# Designing a minibinder for lactoylglutathione lyase

The target is lactoylglutathione lyase from Paenibacillus, possibly one domain of it.

Target sequence: MPNITVISINVADMTIAIDFYCNKLGFEISTQYDDSLVSLKHEPIPIVLCQVELSTQVQYPRESQVVIGLQVEDLVTSIKQYKQLGIEVLYDETRECPPGIYSAIADPFGNVIELLEYR

Its site combines a hydrophobic patch (Ile16, Pro108, Phe109), acidic residues (Asp13, Asp19, Glu88) and a loop running from Val52 to Tyr60.

The starting binder has 69 residues: GKKKITVFVIDEPEFENAPEEYKDKIEEAIKKLKNSKYAVKYLDDGKVKIAVFRRNSGTIRAYLVYEDQ

A model of the two together, with the target as the first chain:
């Protein structure tokens, strides 16, 4: 049975991506392989930023897509903090889901990340 | 010694807040985004990278990226 071993996030500009994922979200760079390929420290599997030409045109949540979820300790606080940082928040109010409550943010390129606070 | 990167963000409709020397280039980049939902356009004048993106909300955000090398 195969295992998930890496999450690759396609980004349209590496400098802007590093600002978002590292300076704003708090990830740390593990390895910069070249100008278009950077790995972020993450357990249990690494996250890789891969530069491509264009941002996504996929509509969240209406169009089919893969969405990663990030666990947060306090969702309401996280939403406030991300708004202060200029991050696009897609649900200003928390939403119910089976494990707890969630919201969503978008990176500069249209990649959507769900934020989950477990009950 | 570490490479310094400074990122300025300007959101629609506040593009008149951009530095005067870049307003025309931002306007040009926005016109190139016309009809694109999520597209990136680069304008590089040798000192700053100018990139514009259409956000999930449908509004445009401009980035001015200063990279000292």

Every structure and outcome here comes from computation, and none from measurement. Each variant is built on and compared with the parent sequence, the best design so far. Residues belong to the binder unless marked as the target's.

## The sheet face and neighbouring loops

Problem: Variant 1 combines Phe53 to Arg and Arg55 to Lys in strand 3. Phe53 rests against target Ile16 and Phe109, and Arg55 against target Glu88. Would you keep it or drop it?

Solution: Drop it; predicted binding suffers. Lys55 retains the contact with target Glu88 and Arg53 adds a salt bridge to it, but the binder shifts and Tyr63 leaves target Ile16. In this setting, lost packing may outweigh the charge pairing.

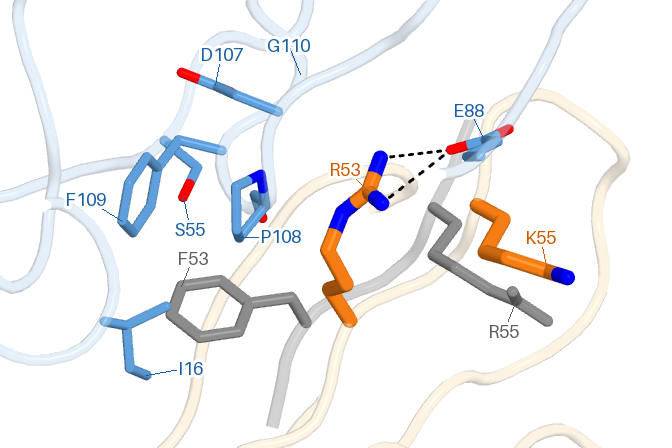
Phe53 to Arg and Arg55 to Lys near target Glu88 and Phe109, with old side chains gray, new ones orange and target residues blue. These views use one predicted model apiece and draw its polar contacts as dashes; the discussion ignores those that don't recur across predictions.

Problem: Variant 2 makes Tyr38 to Met and Arg61 to Lys. Loop residue Tyr38 touches target Gln57, while Arg61, in strand 4, hydrogen-bonds to the backbone of target Gly86. Is it expected to bind less well than the parent?

Solution: Yes, far weaker binding is predicted. No reliable binding arrangement emerges, and neither mutation can be singled out.

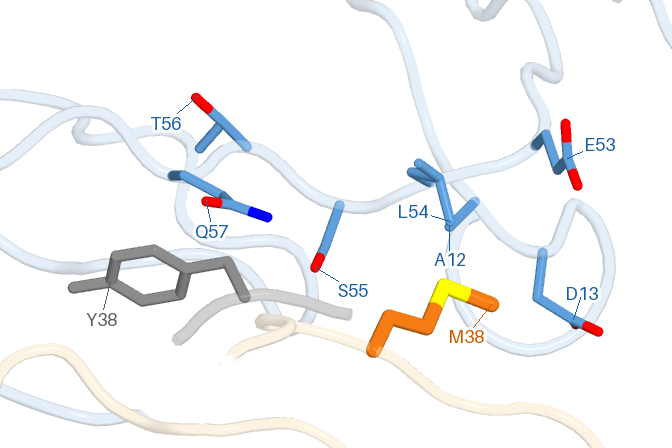
Tyr38 to Met, overlaid on the parent's pose near target Leu54 and Gln57.

Problem: Variant 3 pairs Phe53 to Ser, at the hydrophobic patch, with Ser57 to Asp, where the loop backbone hydrogen-bonds to target Glu88. Claim: variant and parent are predicted to bind about equally. True or false?

Solution: True, as modelled, and the parent stays. Ser53 touches target Pro108, and Asp57 keeps the backbone bond but brings like charges together. The binder shifts, gaining hydrogen bonds to target Ser55 and Gln57 that may offset the costs.

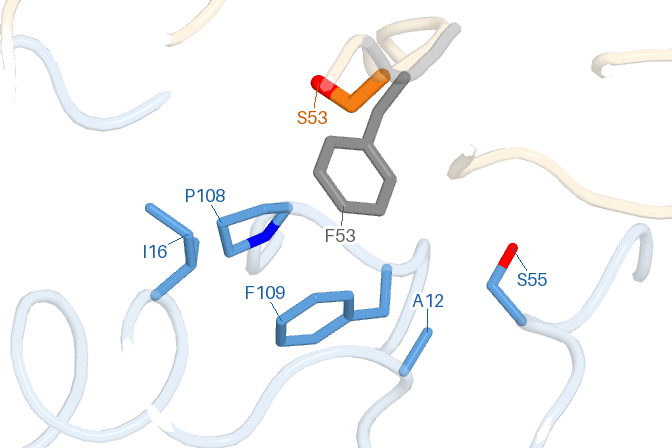
Phe53 to Ser near target Ile16, Pro108 and Phe109.

Problem: Variant 4 carries Val7 to Ile and Arg55 to Lys. Val7, in strand 1, lies against target Asp19, and Arg55 against target Glu88. Keep it or drop it?

Solution: Keep it; predicted binding improves, and both mutations enter the parent sequence. Both positions retain their partners, so the contacts do not explain the gain.

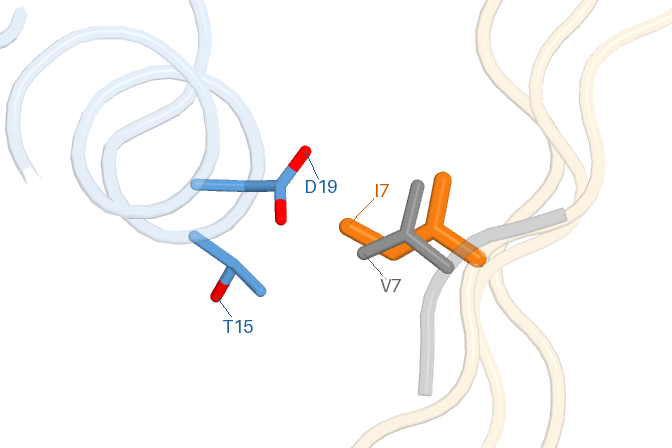
Val7 to Ile beside target Thr15 and Asp19.

Problem: Variant 5 changes Ala51 to Tyr in strand 3, where alanine only grazes target Ile16. Is it expected to bind less well?

Solution: No; better binding is expected, and Tyr51 is carried forward. It contacts target Ala12, Ile16, Pro108 and Phe109 and hydrogen-bonds to that proline's backbone, while Asn56 gains bonds to target Gln59 and Tyr60. The larger side chain probably fills space that alanine leaves empty.

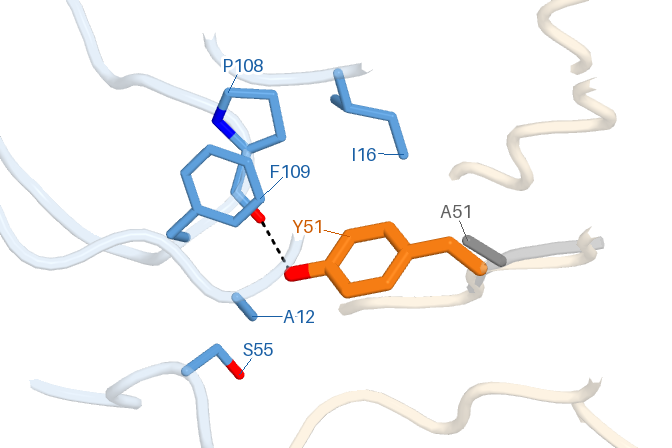
Ala51 to Tyr among target Ala12, Ile16, Pro108 and Phe109.

Problem: Variant 6 changes Lys41 to Leu in strand 2. The lysine hydrogen-bonds to the backbone of target Ala12. Claim: modelled binding stays about the same. True or false?

Solution: False; predicted binding is worse. Leu41 finds no lasting contact, and Ala39 loses its backbone bond to target Ser55. Lysine's amine, which leucine lacks, likely helps anchor this edge.

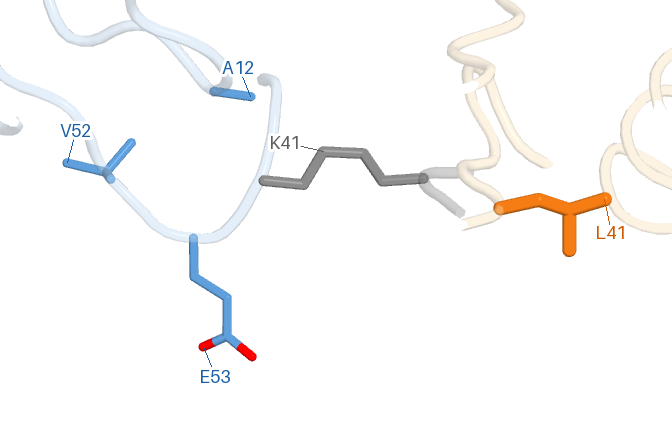
Lys41 to Leu near target Ala12 and Glu53.

## Around target Glu88 and the hydrophobic patch

Problem: Variant 7 makes Asn56 to Ile and Ser57 to Asn. Both original residues bond through their backbones to target Glu88; Asn56 also bonds to target Gln59 and Tyr60 and touches target Leu90. Keep or drop?

Solution: Drop it; predicted binding suffers greatly, with no dependable placement on the target. Together, the mutations may disturb the loop's hydrogen-bond network.

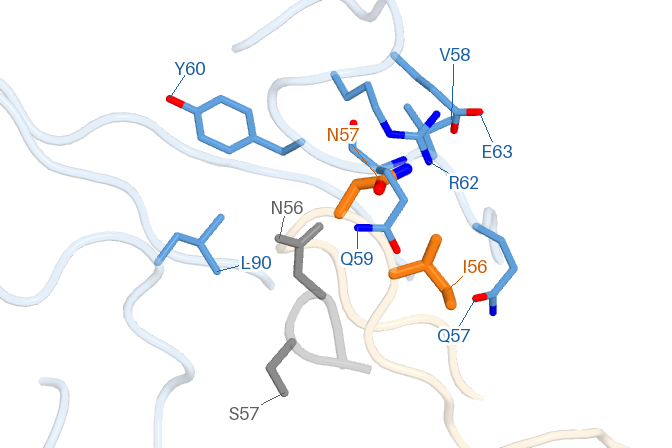
Asn56 to Ile and Ser57 to Asn, overlaid on the parent's pose near target Gln59, Tyr60 and Leu90.

Problem: Variant 8 joins Tyr51 to Leu with Asn56 to Ile. Tyr51 covers the hydrophobic patch, and Asn56 bonds to target Gln59, Tyr60 and Glu88. Would one anticipate a drop in predicted binding?

Solution: Yes, weaker binding is predicted. Leu51 reaches only target Asp13 and Ile16. Ile56 nestles against target Leu90 and Val112 but gives up the bonds to target Gln59 and Tyr60. Either change could be responsible.

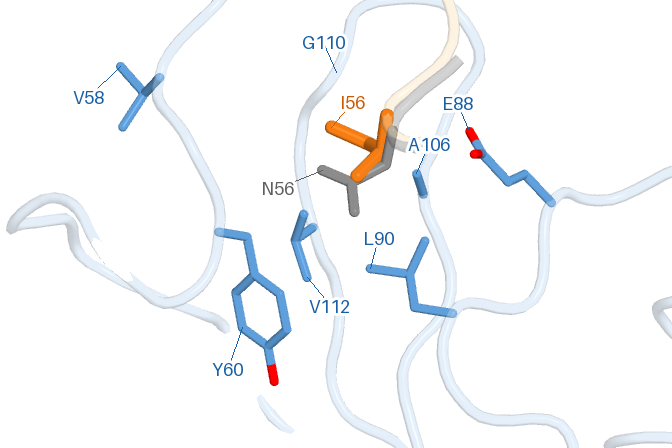
Asn56 to Ile near target Glu88, Leu90 and Val112.

Problem: Variant 9 changes Tyr63 to Arg in strand 4, where the ring leans on target Ile16 and Pro108. Claim: it is predicted to bind about as well as the parent. True or false?

Solution: False; computed binding is far worse, and the binder's position becomes uncertain. A flexible, charged side chain probably suits this nonpolar surface poorly.

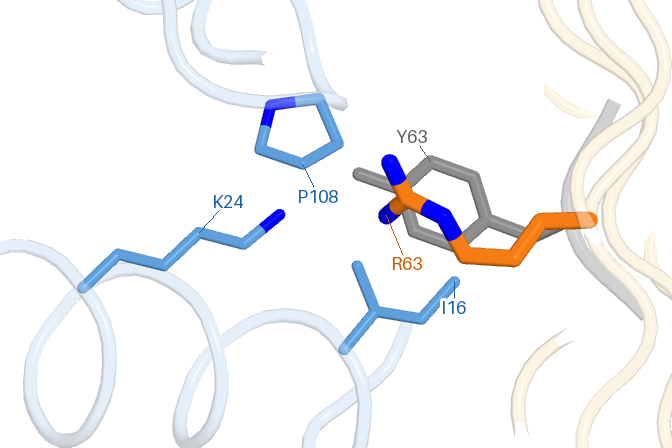
Tyr63 to Arg near target Ile16, Lys24 and Pro108.

Problem: Variant 10 combines Lys55 to Glu and Arg61 to Gln. Lys55 lies along target Glu88, and Arg61 bonds to the backbone of target Gly86. Would you keep it?

Solution: Drop it; predicted binding falls steeply, leaving no trustworthy complex. Repulsion from target Glu88 and loss of arginine's reach are both plausible causes.

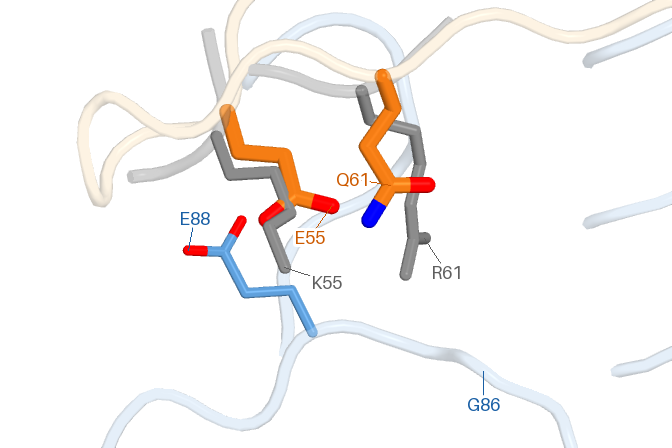
Lys55 to Glu and Arg61 to Gln near target Gly86 and Glu88.

Problem: Variant 11 makes Phe53 to Leu and Arg54 to Asp. Phe53 now rests on target Pro108, while Arg54 just brushes target Gln57. Is it expected to bind less well than the parent?

Solution: Yes, much weaker binding is predicted. With no reliable arrangement to inspect, the cause is unclear, though added negative charge may be unwelcome at this acidic site.

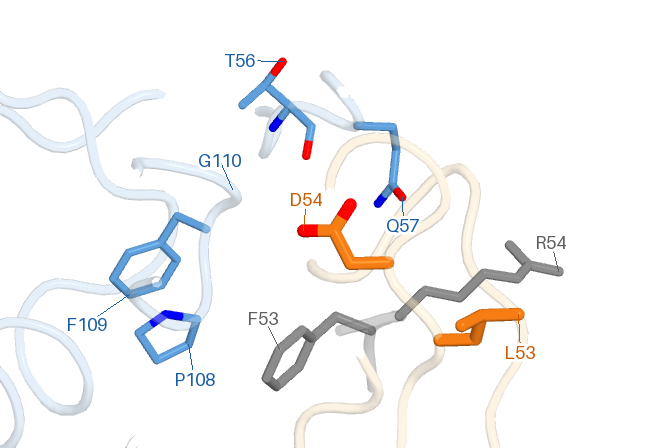
Phe53 to Leu and Arg54 to Asp, overlaid on the parent's pose near target Gln57 and Pro108.

Problem: Variant 12 changes Ala62 to Val in strand 4, where alanine has no consistent target contact. Claim: predicted binding is about equal. True or false?

Solution: False; modelled binding is worse. Val62 also lacks a steady partner, and Tyr51 loses its packing against target Pro108. Extra bulk within the binder may distort the sheet.

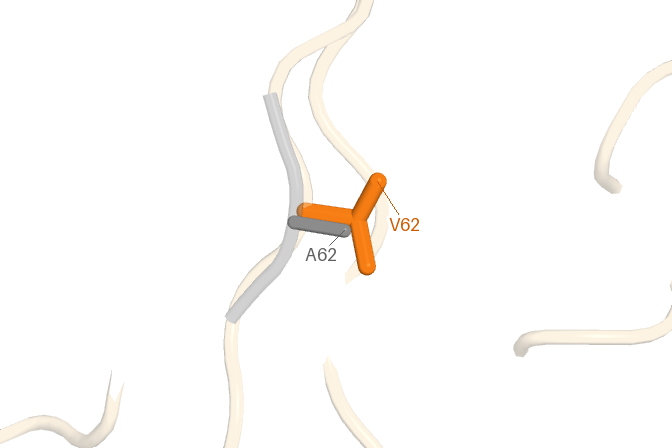
Ala62 to Val, with no target residue near enough to draw.

Problem: Variant 13 pairs Lys55 to Ala with Tyr63 to Phe. Lys55 contacts target Glu88, and Tyr63 contacts target Ile16 and Pro108. Keep or drop?

Solution: Drop it; predicted binding suffers badly. Phe63 preserves the ring's contacts, but Ala55 scarcely reaches target Glu88. That suggests the lysine matters, although the lost hydroxyl cannot be ruled out.

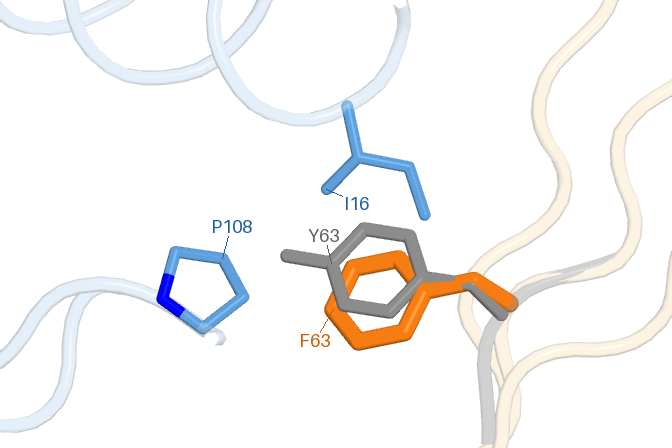
Tyr63 to Phe beside target Ile16 and Pro108.

Problem: Variant 14 combines Tyr51 to Leu and Phe53 to Arg. Tyr51 spans the hydrophobic patch and bonds to the backbone of target Pro108, a residue Phe53 also touches. Would one anticipate a drop in predicted binding?

Solution: No; better binding is predicted, and both mutations join the parent sequence. Leu51 covers target Ile16, Pro108 and Phe109, while Arg53 takes over the hydrogen bond and forms a salt bridge with target Glu88. Each mutation appears in an earlier losing variant, so they may depend on each other, perhaps because leucine leaves room for arginine.

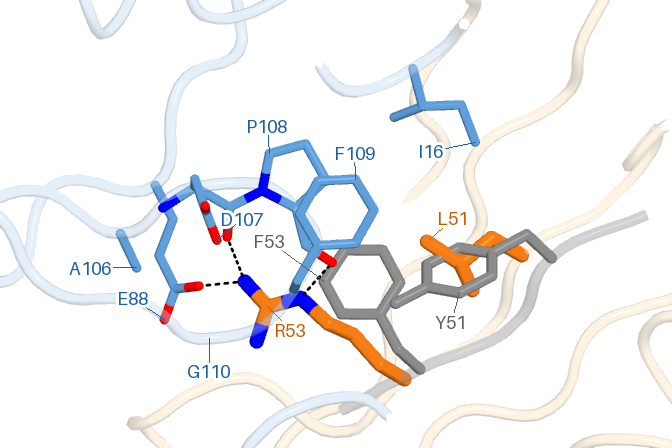
Tyr51 to Leu and Phe53 to Arg near target Ile16, Glu88, Pro108 and Phe109.

## The edge along target Glu53 to Gln57

Problem: Variant 15 makes Lys31 to Glu and Ala39 to Pro. Lys31, in the helix, has no stable target contact; the backbone of loop residue Ala39 bonds to target Ser55. Claim: variant and parent are expected to bind about equally. True or false?

Solution: False; predicted binding is far worse. Glu31 gains no partner, and Pro39 merely grazes target Gln57. The bond to target Ser55 disappears, as do those from Lys41 to target Ala12 and Glu53, suggesting a displaced edge.

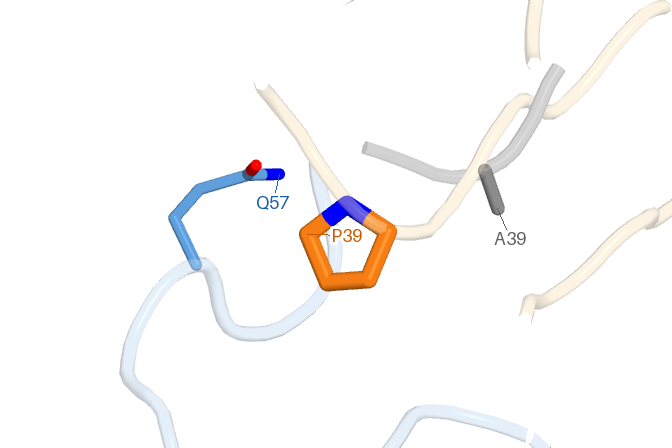
Ala39 to Pro near target Gln57, with the parent overlaid on the new pose.

Problem: Variant 16 carries Ala39 to Pro alone, again replacing the residue bonded to target Ser55. Would you keep it or drop it?

Solution: Drop it; proline alone sharply weakens predicted binding. The same hydrogen bonds vanish, and new contacts between Tyr42 and target Asp13 do not compensate. Proline's rigid ring and missing amide hydrogen probably prevent the backbone pairing.

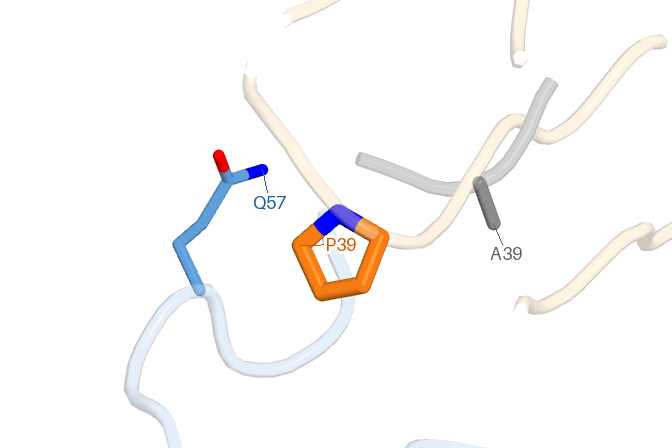
Ala39 to Pro beside target Gln57, with the parent superimposed on the variant's pose.

Problem: Variant 17 makes Tyr38 to Gln and Ala39 to Phe. Tyr38 now lies against target Leu54, beside the bond from Ala39 to target Ser55. Is it expected to bind less well?

Solution: Yes, far weaker binding is predicted, and no convincing complex emerges. Lost aromatic packing at 38, crowding at 39, or both may be responsible.

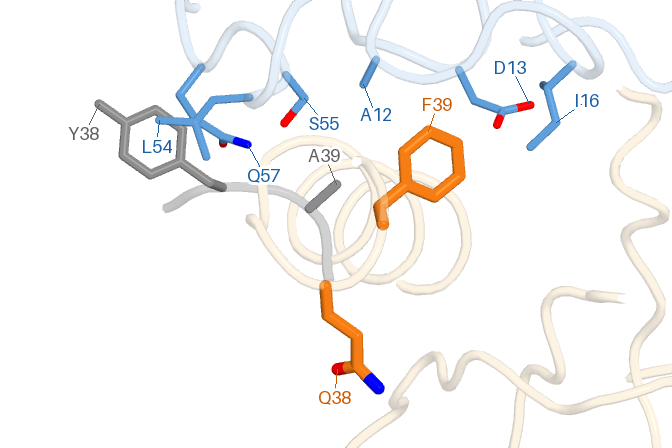
Tyr38 to Gln and Ala39 to Phe, overlaid on the parent's pose near target Leu54 and Ser55.

Problem: Variant 18 changes Lys37 to Asn. This loop lysine touches target Gln57 and bonds to it through the backbone. Claim: predicted binding is about unchanged. True or false?

Solution: False; computed binding is far worse. Asn37 adds hydrogen bonds to target Thr56 and Gln57, but Lys41 loses both of its bonds and Val48 leaves target Asp13. The local gains may pull the rest of the edge out of place.

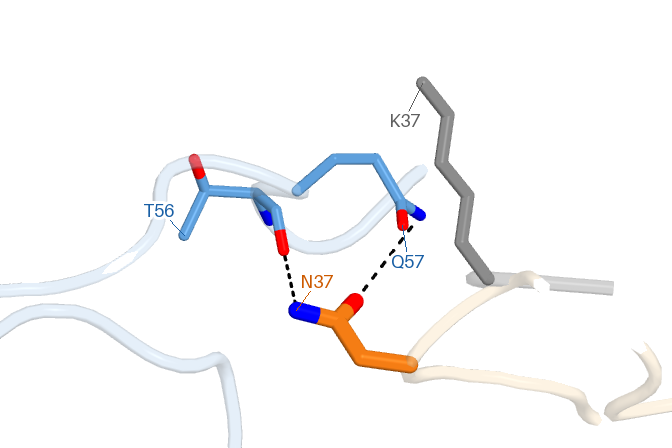
Lys37 to Asn near target Thr56 and Gln57, with the parent overlaid on the new pose.

## The whole interface

The best design is variant 14, predicted to bind far better than the start, with a confidently modelled interface. Its net mutations are Val7 to Ile, Ala51 to Leu, Phe53 to Arg and Arg55 to Lys.

Final sequence: GKKKITIFVIDEPEFENAPEEYKDKIEEAIKKLKNSKYAVKYLDDGKVKILVRRKNSGTIRAYLVYEDQ

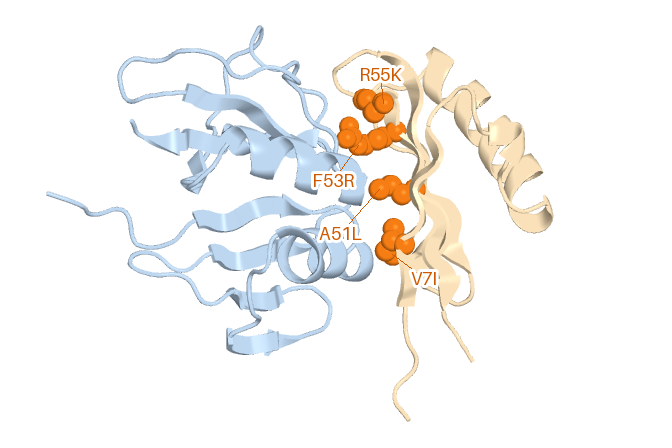
The final complex, with the target pale blue, the binder pale orange and side chains that differ from the start as orange spheres.

The predictions favor a nonpolar centre with a polar rim. Leu51, Tyr63 and Val65 cover the target's hydrophobic patch, while Ile5 and Ile7 meet its helix. Positive side chains suit the region around target Glu88 and Gly86: Arg53 (when paired with Leu51), Lys55 and Arg61, though their evidence comes from double mutations. Along the target's loop, the favored set is Lys37, aromatic Tyr38, small Ala39 with its backbone free to pair, and the hydrogen-bond donors Lys41 and Asn56.

The predictions argue against proline at 39, asparagine at 37, leucine at 41, extra bulk at 62, arginine at 63 and, less certainly, acidic residues at 54 or 55.